Designing a nanobody against an ACT domain-containing protein from Amycolatopsis

Target, an ACT domain-containing protein: MTLSASTVSKTPEFPSYRSMTTHVVGGLAGVLRVVSLLHSRRYAVRNLGVSVREGVVESRVDCTVLLTEAEAVLLLDRLKRMPAVVSAEKA

Starting nanobody (VHH), numbered sequentially along the chain: QVQLQESGGGLVQAGGSLRLSCAASERSDRIPVMGWFRQGPGKEREFAAAIIWANGRTYYADSVKGRFTISRDNDKNTVYLQMNSLKPDDTAVYYCAALGPAPGDSGDPNGLELYWGQGTQVTVSS

Here is the predicted structure of the unmutated complex.
């Protein structure tokens, strides 16, 4: 007997895939800093999408990461504090 | 669809130990998270422990930290919950839980289903 996926939202302590979008300046170097944070902290990243923009225009990094609710809040806070990051939000 | 089979429950005296097992019907690369919840008499089902398959990261409820250990066996698609220093308050039905793909056709990479086993009773007597 197996319960449906609708109960996932009622279990914030259980890790699930959570998506977020980060906007970062500095072209490819800015993108690398974001991706390096994910790698160095050993996050389980699934779908990673990147749109690199050079000059003063923001690049976009979309990622799906296996996190608890508490971990997702912490990761968004870390991303927002990075010098080149303009924004980081749940997607 | 993911099917989960628990085993290892039973009656044990306070201070004792039990090891629960949960075997999944799907390969571990399609089930990113497995874990355990429990429901004591007259209580809501509560989180106990979880493990992320890919990186081995573990999570525990405060009430079980230091006494329970979750582990995995990749070859058997099985997770274990080693329960030590058991207390009467640990008496509950323990449910295996797994995060896996939705039944049928799903294109949403964020579309996940939480699957449950039927539960195994753990009773801790004083």
């Amino acid at each position: 007997m197996t319960l449906s996926a609708s109960t996932v939202s009622k279990t914030p302590e259980f890790p699930s895939y959570r998506s977020m979008t980060t906007h970062v300046v500095g072209g490819l170097a800015g993108v690398l800093r974001v991706v390096s944070l994910l790698h160095s902290r050993r996050y389980a990243v699934r779908n990673l999408g990147v749109s690199v923009r050079e000059g003063v225009v923001e690049s976009r990094v979309d990622c799906t990461v296996l996190l608890t609710e508490a971990e997702a809040v912490l990761l968004l806070d870390r991303l927002k504090r990075m010098p080149a990051v303009v924004s980081a939000e749940k997607a | 669809q993911v099917q989960l089979q628990e085993s290892g429950g039973g009656l044990v005296q306070a201070g004792g130990s039990l090891r629960l097992s949960c075997a999944a019907s799907e390969r571990s690369d399609r089930i990113p998270v497995m874990g355990w919840f429990r429901q004591g008499p007259g209580k809501e089902r509560e989180f106990a422990a979880a493990i992320i398959w890919a990186n081995g990261r573990t999570y525990y409820a405060d009430s079980v930290k230091g006494r329970f250990t979750i582990s995995r066996d990749n070859d058997k698609n099985t997770v274990y919950l080693q329960m030590n220093s058991l207390k009467p308050d640990d008496t509950a039905v323990y449910y295996c839980a797994a995060l896996g793909p939705a039944p049928g056709d799903s294109g949403d990479p964020n579309g996940l289903e939480l699957y449950w086993g039927q539960g195994t009773q753990v009773t801790v007597s004083s």

Every structure and binding outcome here is a prediction from modeling, and none was measured.

Round 1. Ile52Tyr was computed to be strongly unfavorable against the starting nanobody, which served as the first template (the best design so far). In CDR2, Ile52 had rested against target Pro15 and Leu66. With tyrosine there, no reliable binding pose emerged. The long, rigid phenol side chain was probably too bulky for a nonpolar spot that suited a compact aliphatic one.

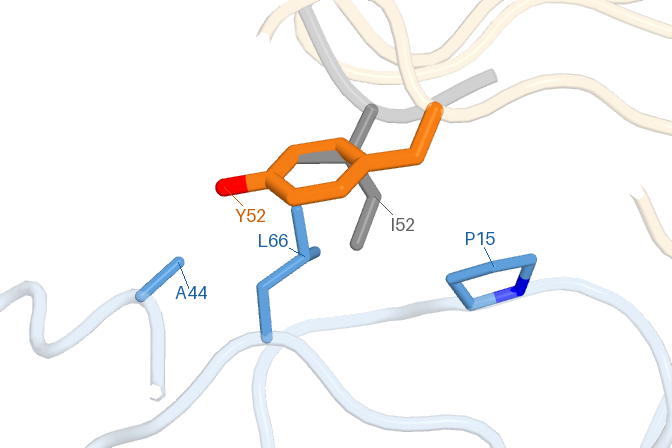
Ile52Tyr near target Pro15, Ala44 and Leu66, with the old side chain in gray, the new one in orange and target residues in blue. The close-ups each come from a single predicted structure, whose polar contacts are dashed; the text goes by what most predictions agree on, which may be fewer bonds.

Round 2. Tyr59Trp + Asn110Phe + Leu112Trp was computed to be unfavorable. Trp59 in CDR2 kept the tyrosine's packing against target Pro15, Thr68 and Glu71, and its hydrogen bond to Glu71. In CDR3, Phe110 gave up the asparagine's hydrogen bonds to target Ser19 and Thr64, while Trp112 extended from target Tyr17 to Arg46. Binder Asn55 and Arg57 also lost hydrogen bonds to the target backbone. The cost could not be assigned to any one mutation.

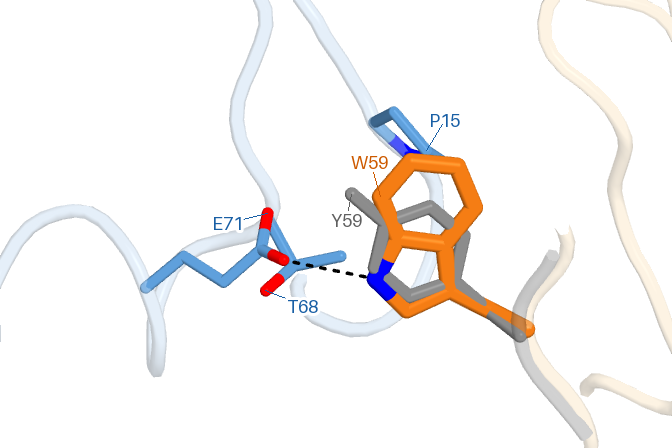
Tyr59Trp beside target Pro15, Thr68 and Glu71.

Round 3. For Gly35Val + Ala97Asn + Leu114Pro, the computed effect was highly unfavorable, and the model could not place the nanobody with confidence. All three original residues had been near target Phe14: Gly35 of CDR1 grazed it, and Ala97 and Leu114 of CDR3 lay against it. Added bulk, an amide beside the nonpolar ring, or proline's backbone restriction could each have disturbed this site.

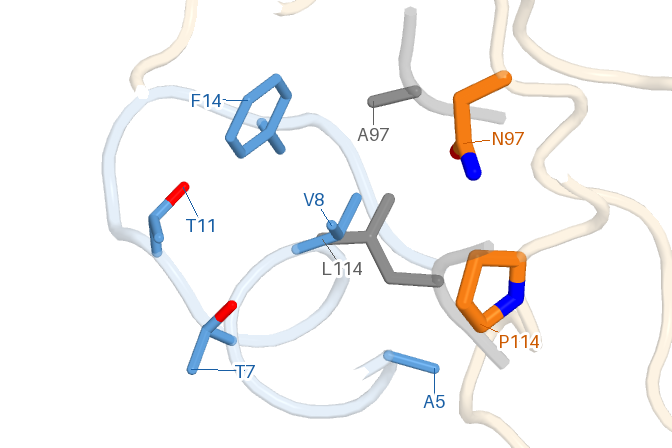
Leu114Pro and Ala97Asn with target Ala5, Thr7, Val8, Thr11 and Phe14.

Round 4. On its own, Tyr59Arg was computed to be strongly unfavorable. The tyrosine had covered target Pro15, Thr68 and Glu71 while hydrogen-bonding to Glu71, and the arginine variant had no dependable pose. Arginine might look like a natural partner for glutamate, but the result suggested that charge could not replace a flat ring lying across these residues.

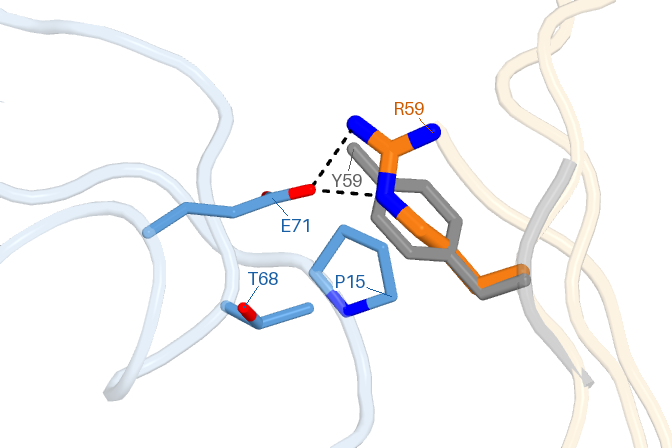
Tyr59Arg beside target Pro15, Thr68 and Glu71.

Round 5. Val33Phe + Arg57Trp + Pro109Asn was also computed to be very unfavorable, leaving the pose uncertain. Val33 of CDR1 had nestled among target Phe14, Pro15 and Leu66. Arg57 of CDR2 had formed a salt bridge with target Glu71 and a hydrogen bond to the backbone of Arg41, whereas Pro109 of CDR3 only brushed Tyr17. Crowding at position 33 and lost charge at 57 were both plausible causes, but neither was tested alone.

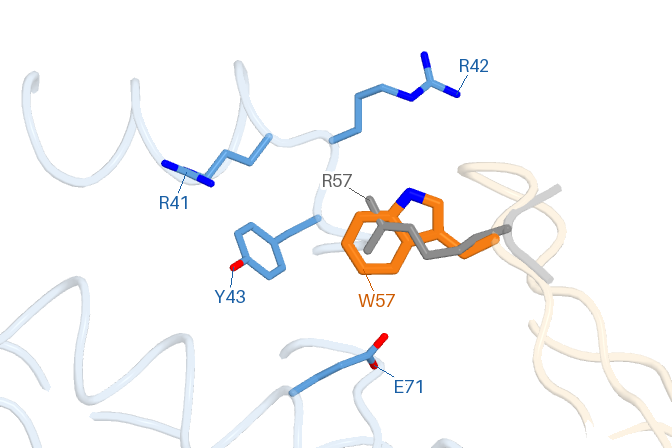
Arg57Trp with target Arg41, Arg42, Tyr43 and Glu71.

Round 6. Glu113Gly was computed to be neutral, so the template stayed. This CDR3 glutamate had only skimmed target Ser4, Ala5 and Val8, and glycine made no lasting contact. The side chain apparently contributed little at this edge of the interface.

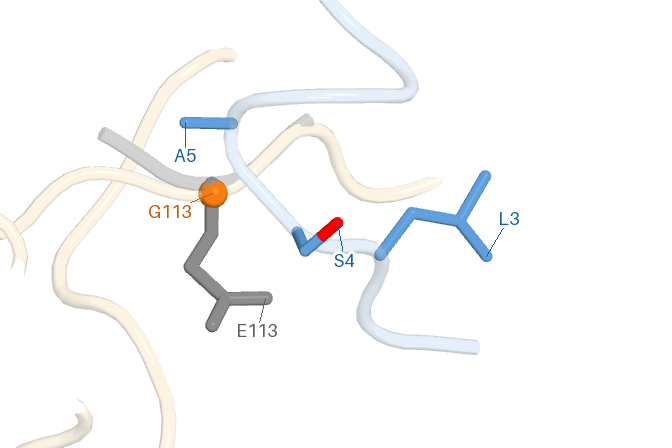
Glu113Gly near target Leu3, Ser4 and Ala5.

Round 7. Leu114Thr made no appreciable computed difference and was not kept. The pose shifted, and where leucine had leaned on target Phe14, threonine met Val8 and hydrogen-bonded to the backbone of Ala5. Framework residues Phe37 and Trp116 gained target Val8 and framework Phe47 gained Thr11, but binder Ala97 lost Phe14. The new contacts seemed only to offset those surrendered.

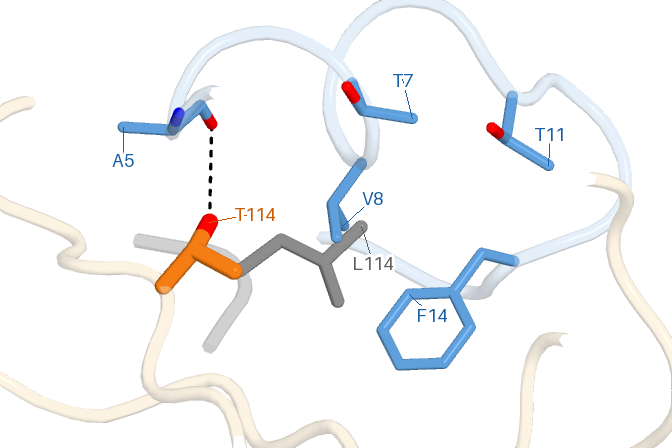
Leu114Thr among target Ala5, Thr7, Val8, Thr11 and Phe14.

Round 8. The combination Gly35Ile + Asn110Thr + Tyr115Leu was computed to be strongly unfavorable, with no credible pose. Gly35 had sat just within reach of target Phe14, Asn110 had hydrogen-bonded to Ser19 and Thr64, and Tyr115 of CDR3 had lightly touched Thr2. As in round 3, a branched side chain had replaced Gly35. That hinted at limited room near Phe14, although both rounds carried other mutations.

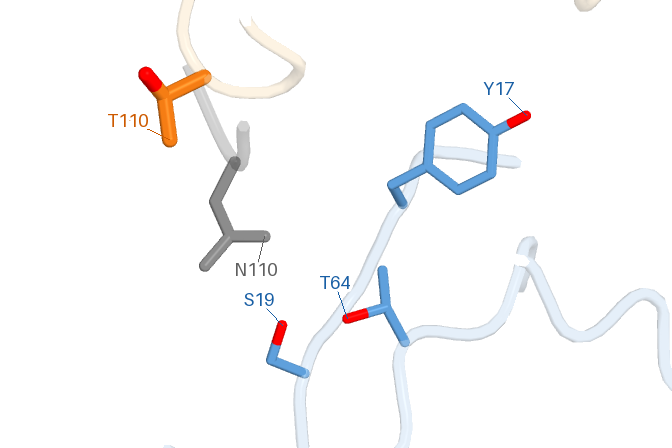
Asn110Thr with target Tyr17, Ser19 and Thr64.

Round 9. With Pro109Phe, computed binding was essentially unchanged, and the template stood. Proline had been marginally in touch with target Tyr17, and phenylalanine found no stable partner. A large hydrophobic side chain offers little when it does not settle against the target.

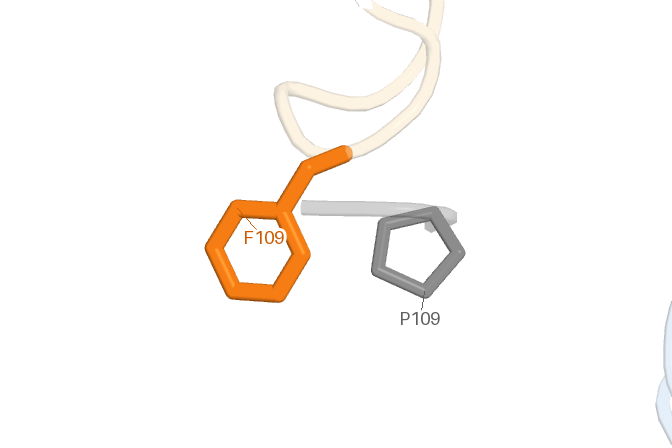
Pro109Phe, with the old binder laid onto the new pose and no target residue close enough to draw.

Round 10. Asn110Thr, this time alone, was computed to be neutral and was not adopted. The hydrogen bonds to target Ser19 and Thr64 disappeared, while binder Pro109 came to rest on target Arg46. Those bonds appeared dispensable, perhaps because exposed polar groups can bond to water instead. The loss in round 8 therefore probably involved Gly35Ile, Tyr115Leu or the combination.

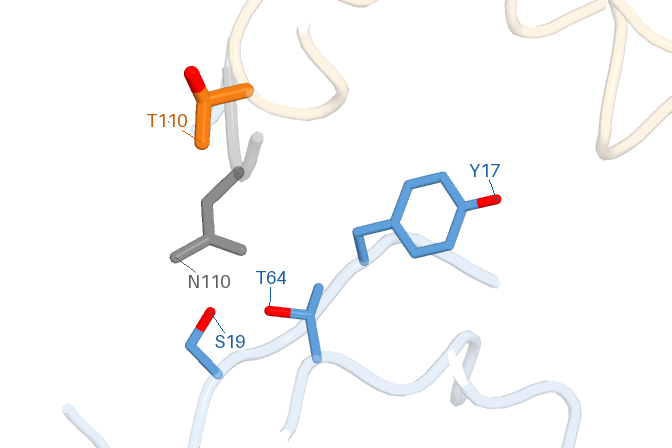
Asn110Thr near target Tyr17, Ser19 and Thr64.

Round 11. Leu112Tyr was computed to be favorable, and this variant became the template. Leucine had contacted target Tyr17, and tyrosine reached Arg46 as well. Binder Leu99 gained Tyr17 and Leu114 gained target Thr11, although Asn55 and Arg57 lost their hydrogen bonds to the backbone of target Arg42 and Arg41. The benefit may have come from the ring itself or from the way the surrounding CDR3 loop settled.

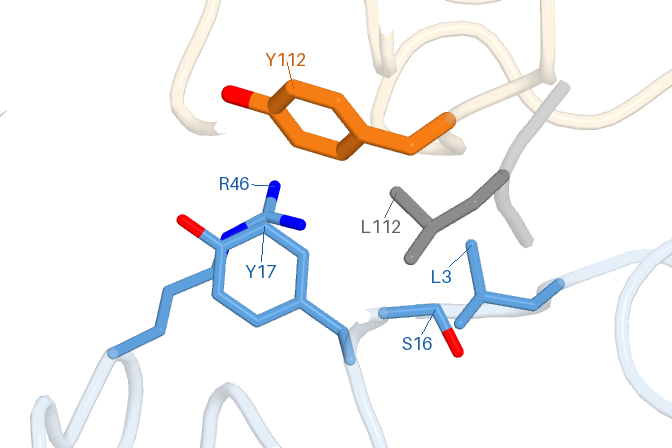
Leu112Tyr with target Leu3, Ser16, Tyr17 and Arg46.

Round 12. Ala102Pro was computed to be neither favorable nor unfavorable, and it was not carried forward. Neither residue held a steady target contact from this CDR3 position. Elsewhere, binder Pro32 gained target Leu66, Asn55 regained its bond to the Arg42 backbone, and Leu114 traded target Thr11 for Val8. These small rearrangements brought no predicted net benefit.

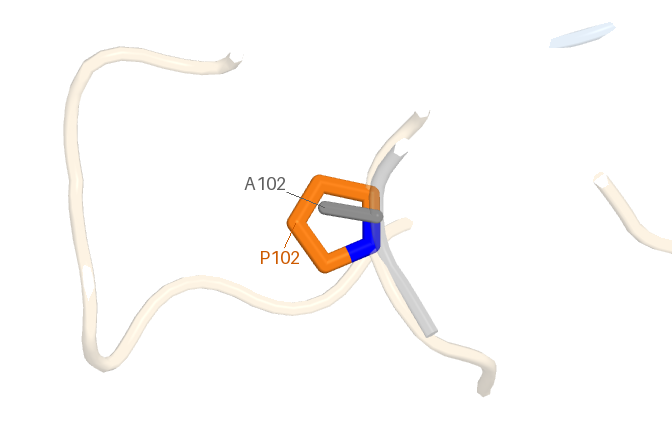
Ala102Pro, with no target residue close enough to draw.

Round 13. Ile52Leu + Asn55Gln + Gly107Asp was computed to be favorable, and all three mutations entered the template. Leu52 preserved the contacts with target Pro15 and Leu66, consistent with the preference for modest aliphatic size inferred in round 1. Asn55 had only grazed target Arg42 and Ala44, whereas the longer glutamine lay against Ala44. CDR3 position 107 stayed clear of the target. The extra reach at 55 may have helped, but credit belonged to the set.

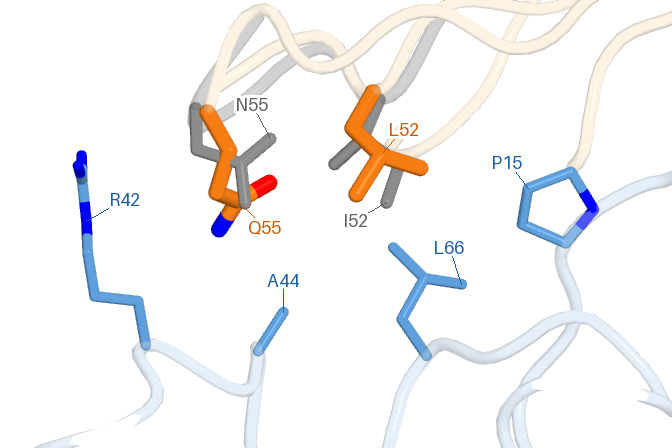
Ile52Leu and Asn55Gln with target Pro15, Arg42, Ala44 and Leu66.

Round 14. Tyr112Gly was computed to be favorable, giving a new template. The ring's packing against target Tyr17 and Arg46 was lost, and glycine merely skirted Val8 and Tyr17. However, Pro32 of CDR1 gained target Arg46 and Leu66, and the backbone of binder Gly100 formed a hydrogen bond to Tyr17, while Leu52 lost Leu66. Glycine may have given the loops room or flexibility to close on the target. Since tyrosine had improved on leucine and glycine on tyrosine, size alone did not explain this position.

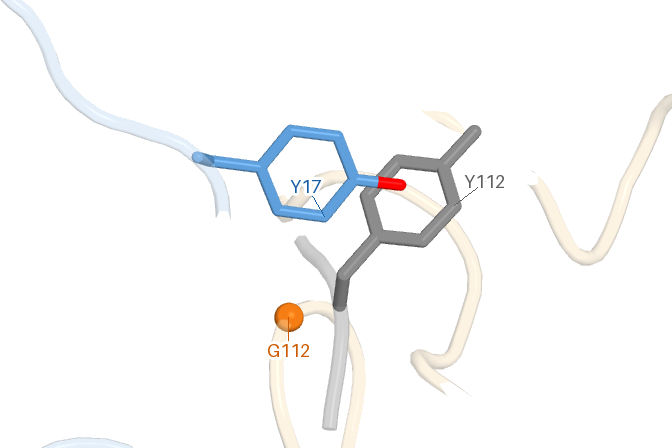
Tyr112Gly near target Tyr17, with the old binder laid onto the new pose.

Round 15. The computed effect of Pro32Ile + Pro101Leu + Glu113Asp was unfavorable. Ile32 kept target Tyr17 and Leu66 but lost Arg46. CDR3 position 101 went from brushing Tyr17 to lying against Arg46, and Asp113 lost the glutamate's faint contacts. The pose shifted, and the backbones of binder Ser106 and Asp108 bonded to Arg46. Meanwhile, Tyr17 lost its packing with binder Leu99 and its hydrogen bonds with the Gly100 and Ala102 backbones. Replacing the prolines may have loosened a loop arrangement that suited Tyr17.

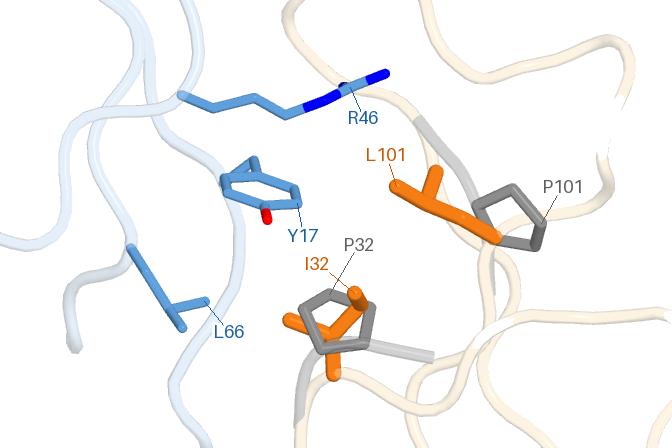
Pro32Ile and Pro101Leu with target Tyr17, Arg46 and Leu66.

Round 16. Tyr59Thr was computed to be strongly unfavorable. The short threonine still touched target Pro15, but it lost Thr68 and Glu71, including the hydrogen bond. Binder Pro32 also lost target Tyr17. Binder Arg57 formed a salt bridge with Glu71 and bonded to the backbone of target Leu66, yet this did not compensate. As in round 4, the site appeared to need both a broad ring and a polar group reaching Glu71.

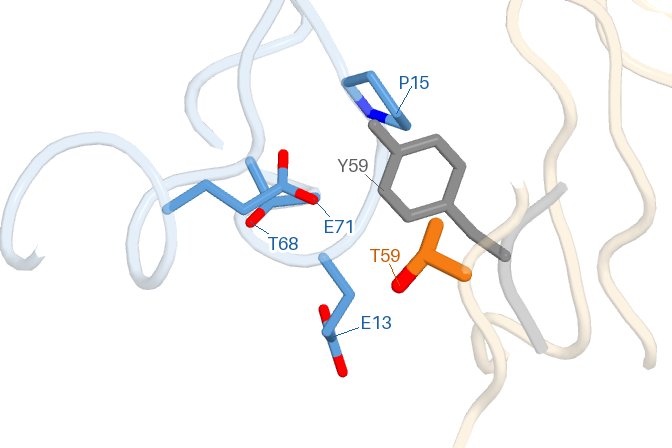
Tyr59Thr with target Glu13, Pro15, Thr68 and Glu71.

Round 17. Pro32Arg + Tyr59Leu + Ala102Leu was computed to be highly unfavorable, and no trustworthy pose was found. Pro32 had sat against target Tyr17, Arg46 and Leu66, so arginine risked repulsion from Arg46. Leu59 lacked the tyrosine's ring and its hydroxyl for Glu71. Ala102 had packed against Tyr17 and bonded to it through the backbone, and leucine may have crowded it. Earlier rounds made position 59 a likely contributor, without isolating it here.

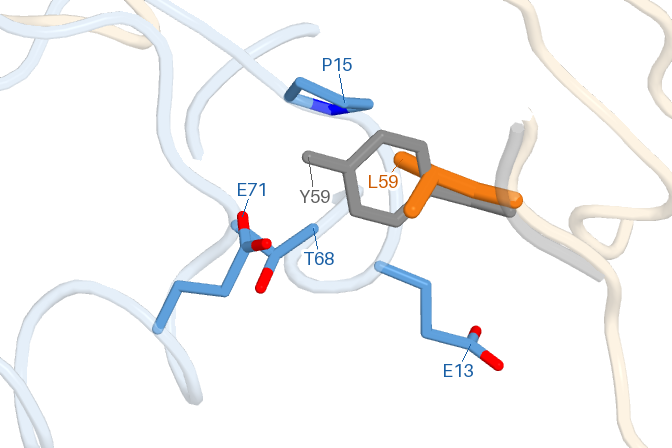
Tyr59Leu near target Glu13, Pro15, Thr68 and Glu71, with the variant laid onto the earlier design's pose.

The best design overall came from round 14 and carried Ile52Leu + Asn55Gln + Gly107Asp + Leu112Gly relative to the start. Its predicted binding was far better than that of the starting nanobody, and its interface was modeled with confidence.

Final nanobody: QVQLQESGGGLVQAGGSLRLSCAASERSDRIPVMGWFRQGPGKEREFAAAILWAQGRTYYADSVKGRFTISRDNDKNTVYLQMNSLKPDDTAVYYCAALGPAPGDSDDPNGGELYWGQGTQVTVSS

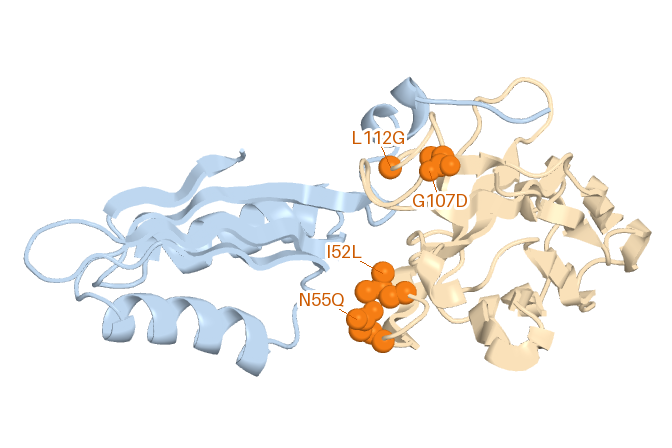
The final complex, with the target in pale blue, the binder in pale orange and the side chains that differ from the start as orange spheres.

Taken together, the predictions favored a close nonpolar fit around target Phe14 and Pro15. Binder Val33, Phe37, Phe47, Ala50, Ala97 and Leu114 surrounded Phe14, and isoleucine or leucine at 52 met Pro15. At the margins, Gln55 rested on target Ala44, Arg57 bonded to the Arg42 backbone, and Tyr115 and Trp116 covered target Thr2 and Leu3.

The clearest predicted preference was for tyrosine at binder position 59, spanning target Pro15, Thr68 and Glu71 and hydrogen-bonding to Glu71. Around target Tyr17, the models favored packing by Pro32, Leu99 and Ala102, backbone hydrogen bonds from Gly100 and Ala102, and glycine at 112.

The predictions argued against a non-aromatic residue at 59 and against tyrosine at 52. Less firmly, since the mutations came in groups, they discouraged added bulk at 33, 35 and 97 and replacement of Pro32 or Pro101. The single substitutions tried at 109, 110 and 113 made little computed difference.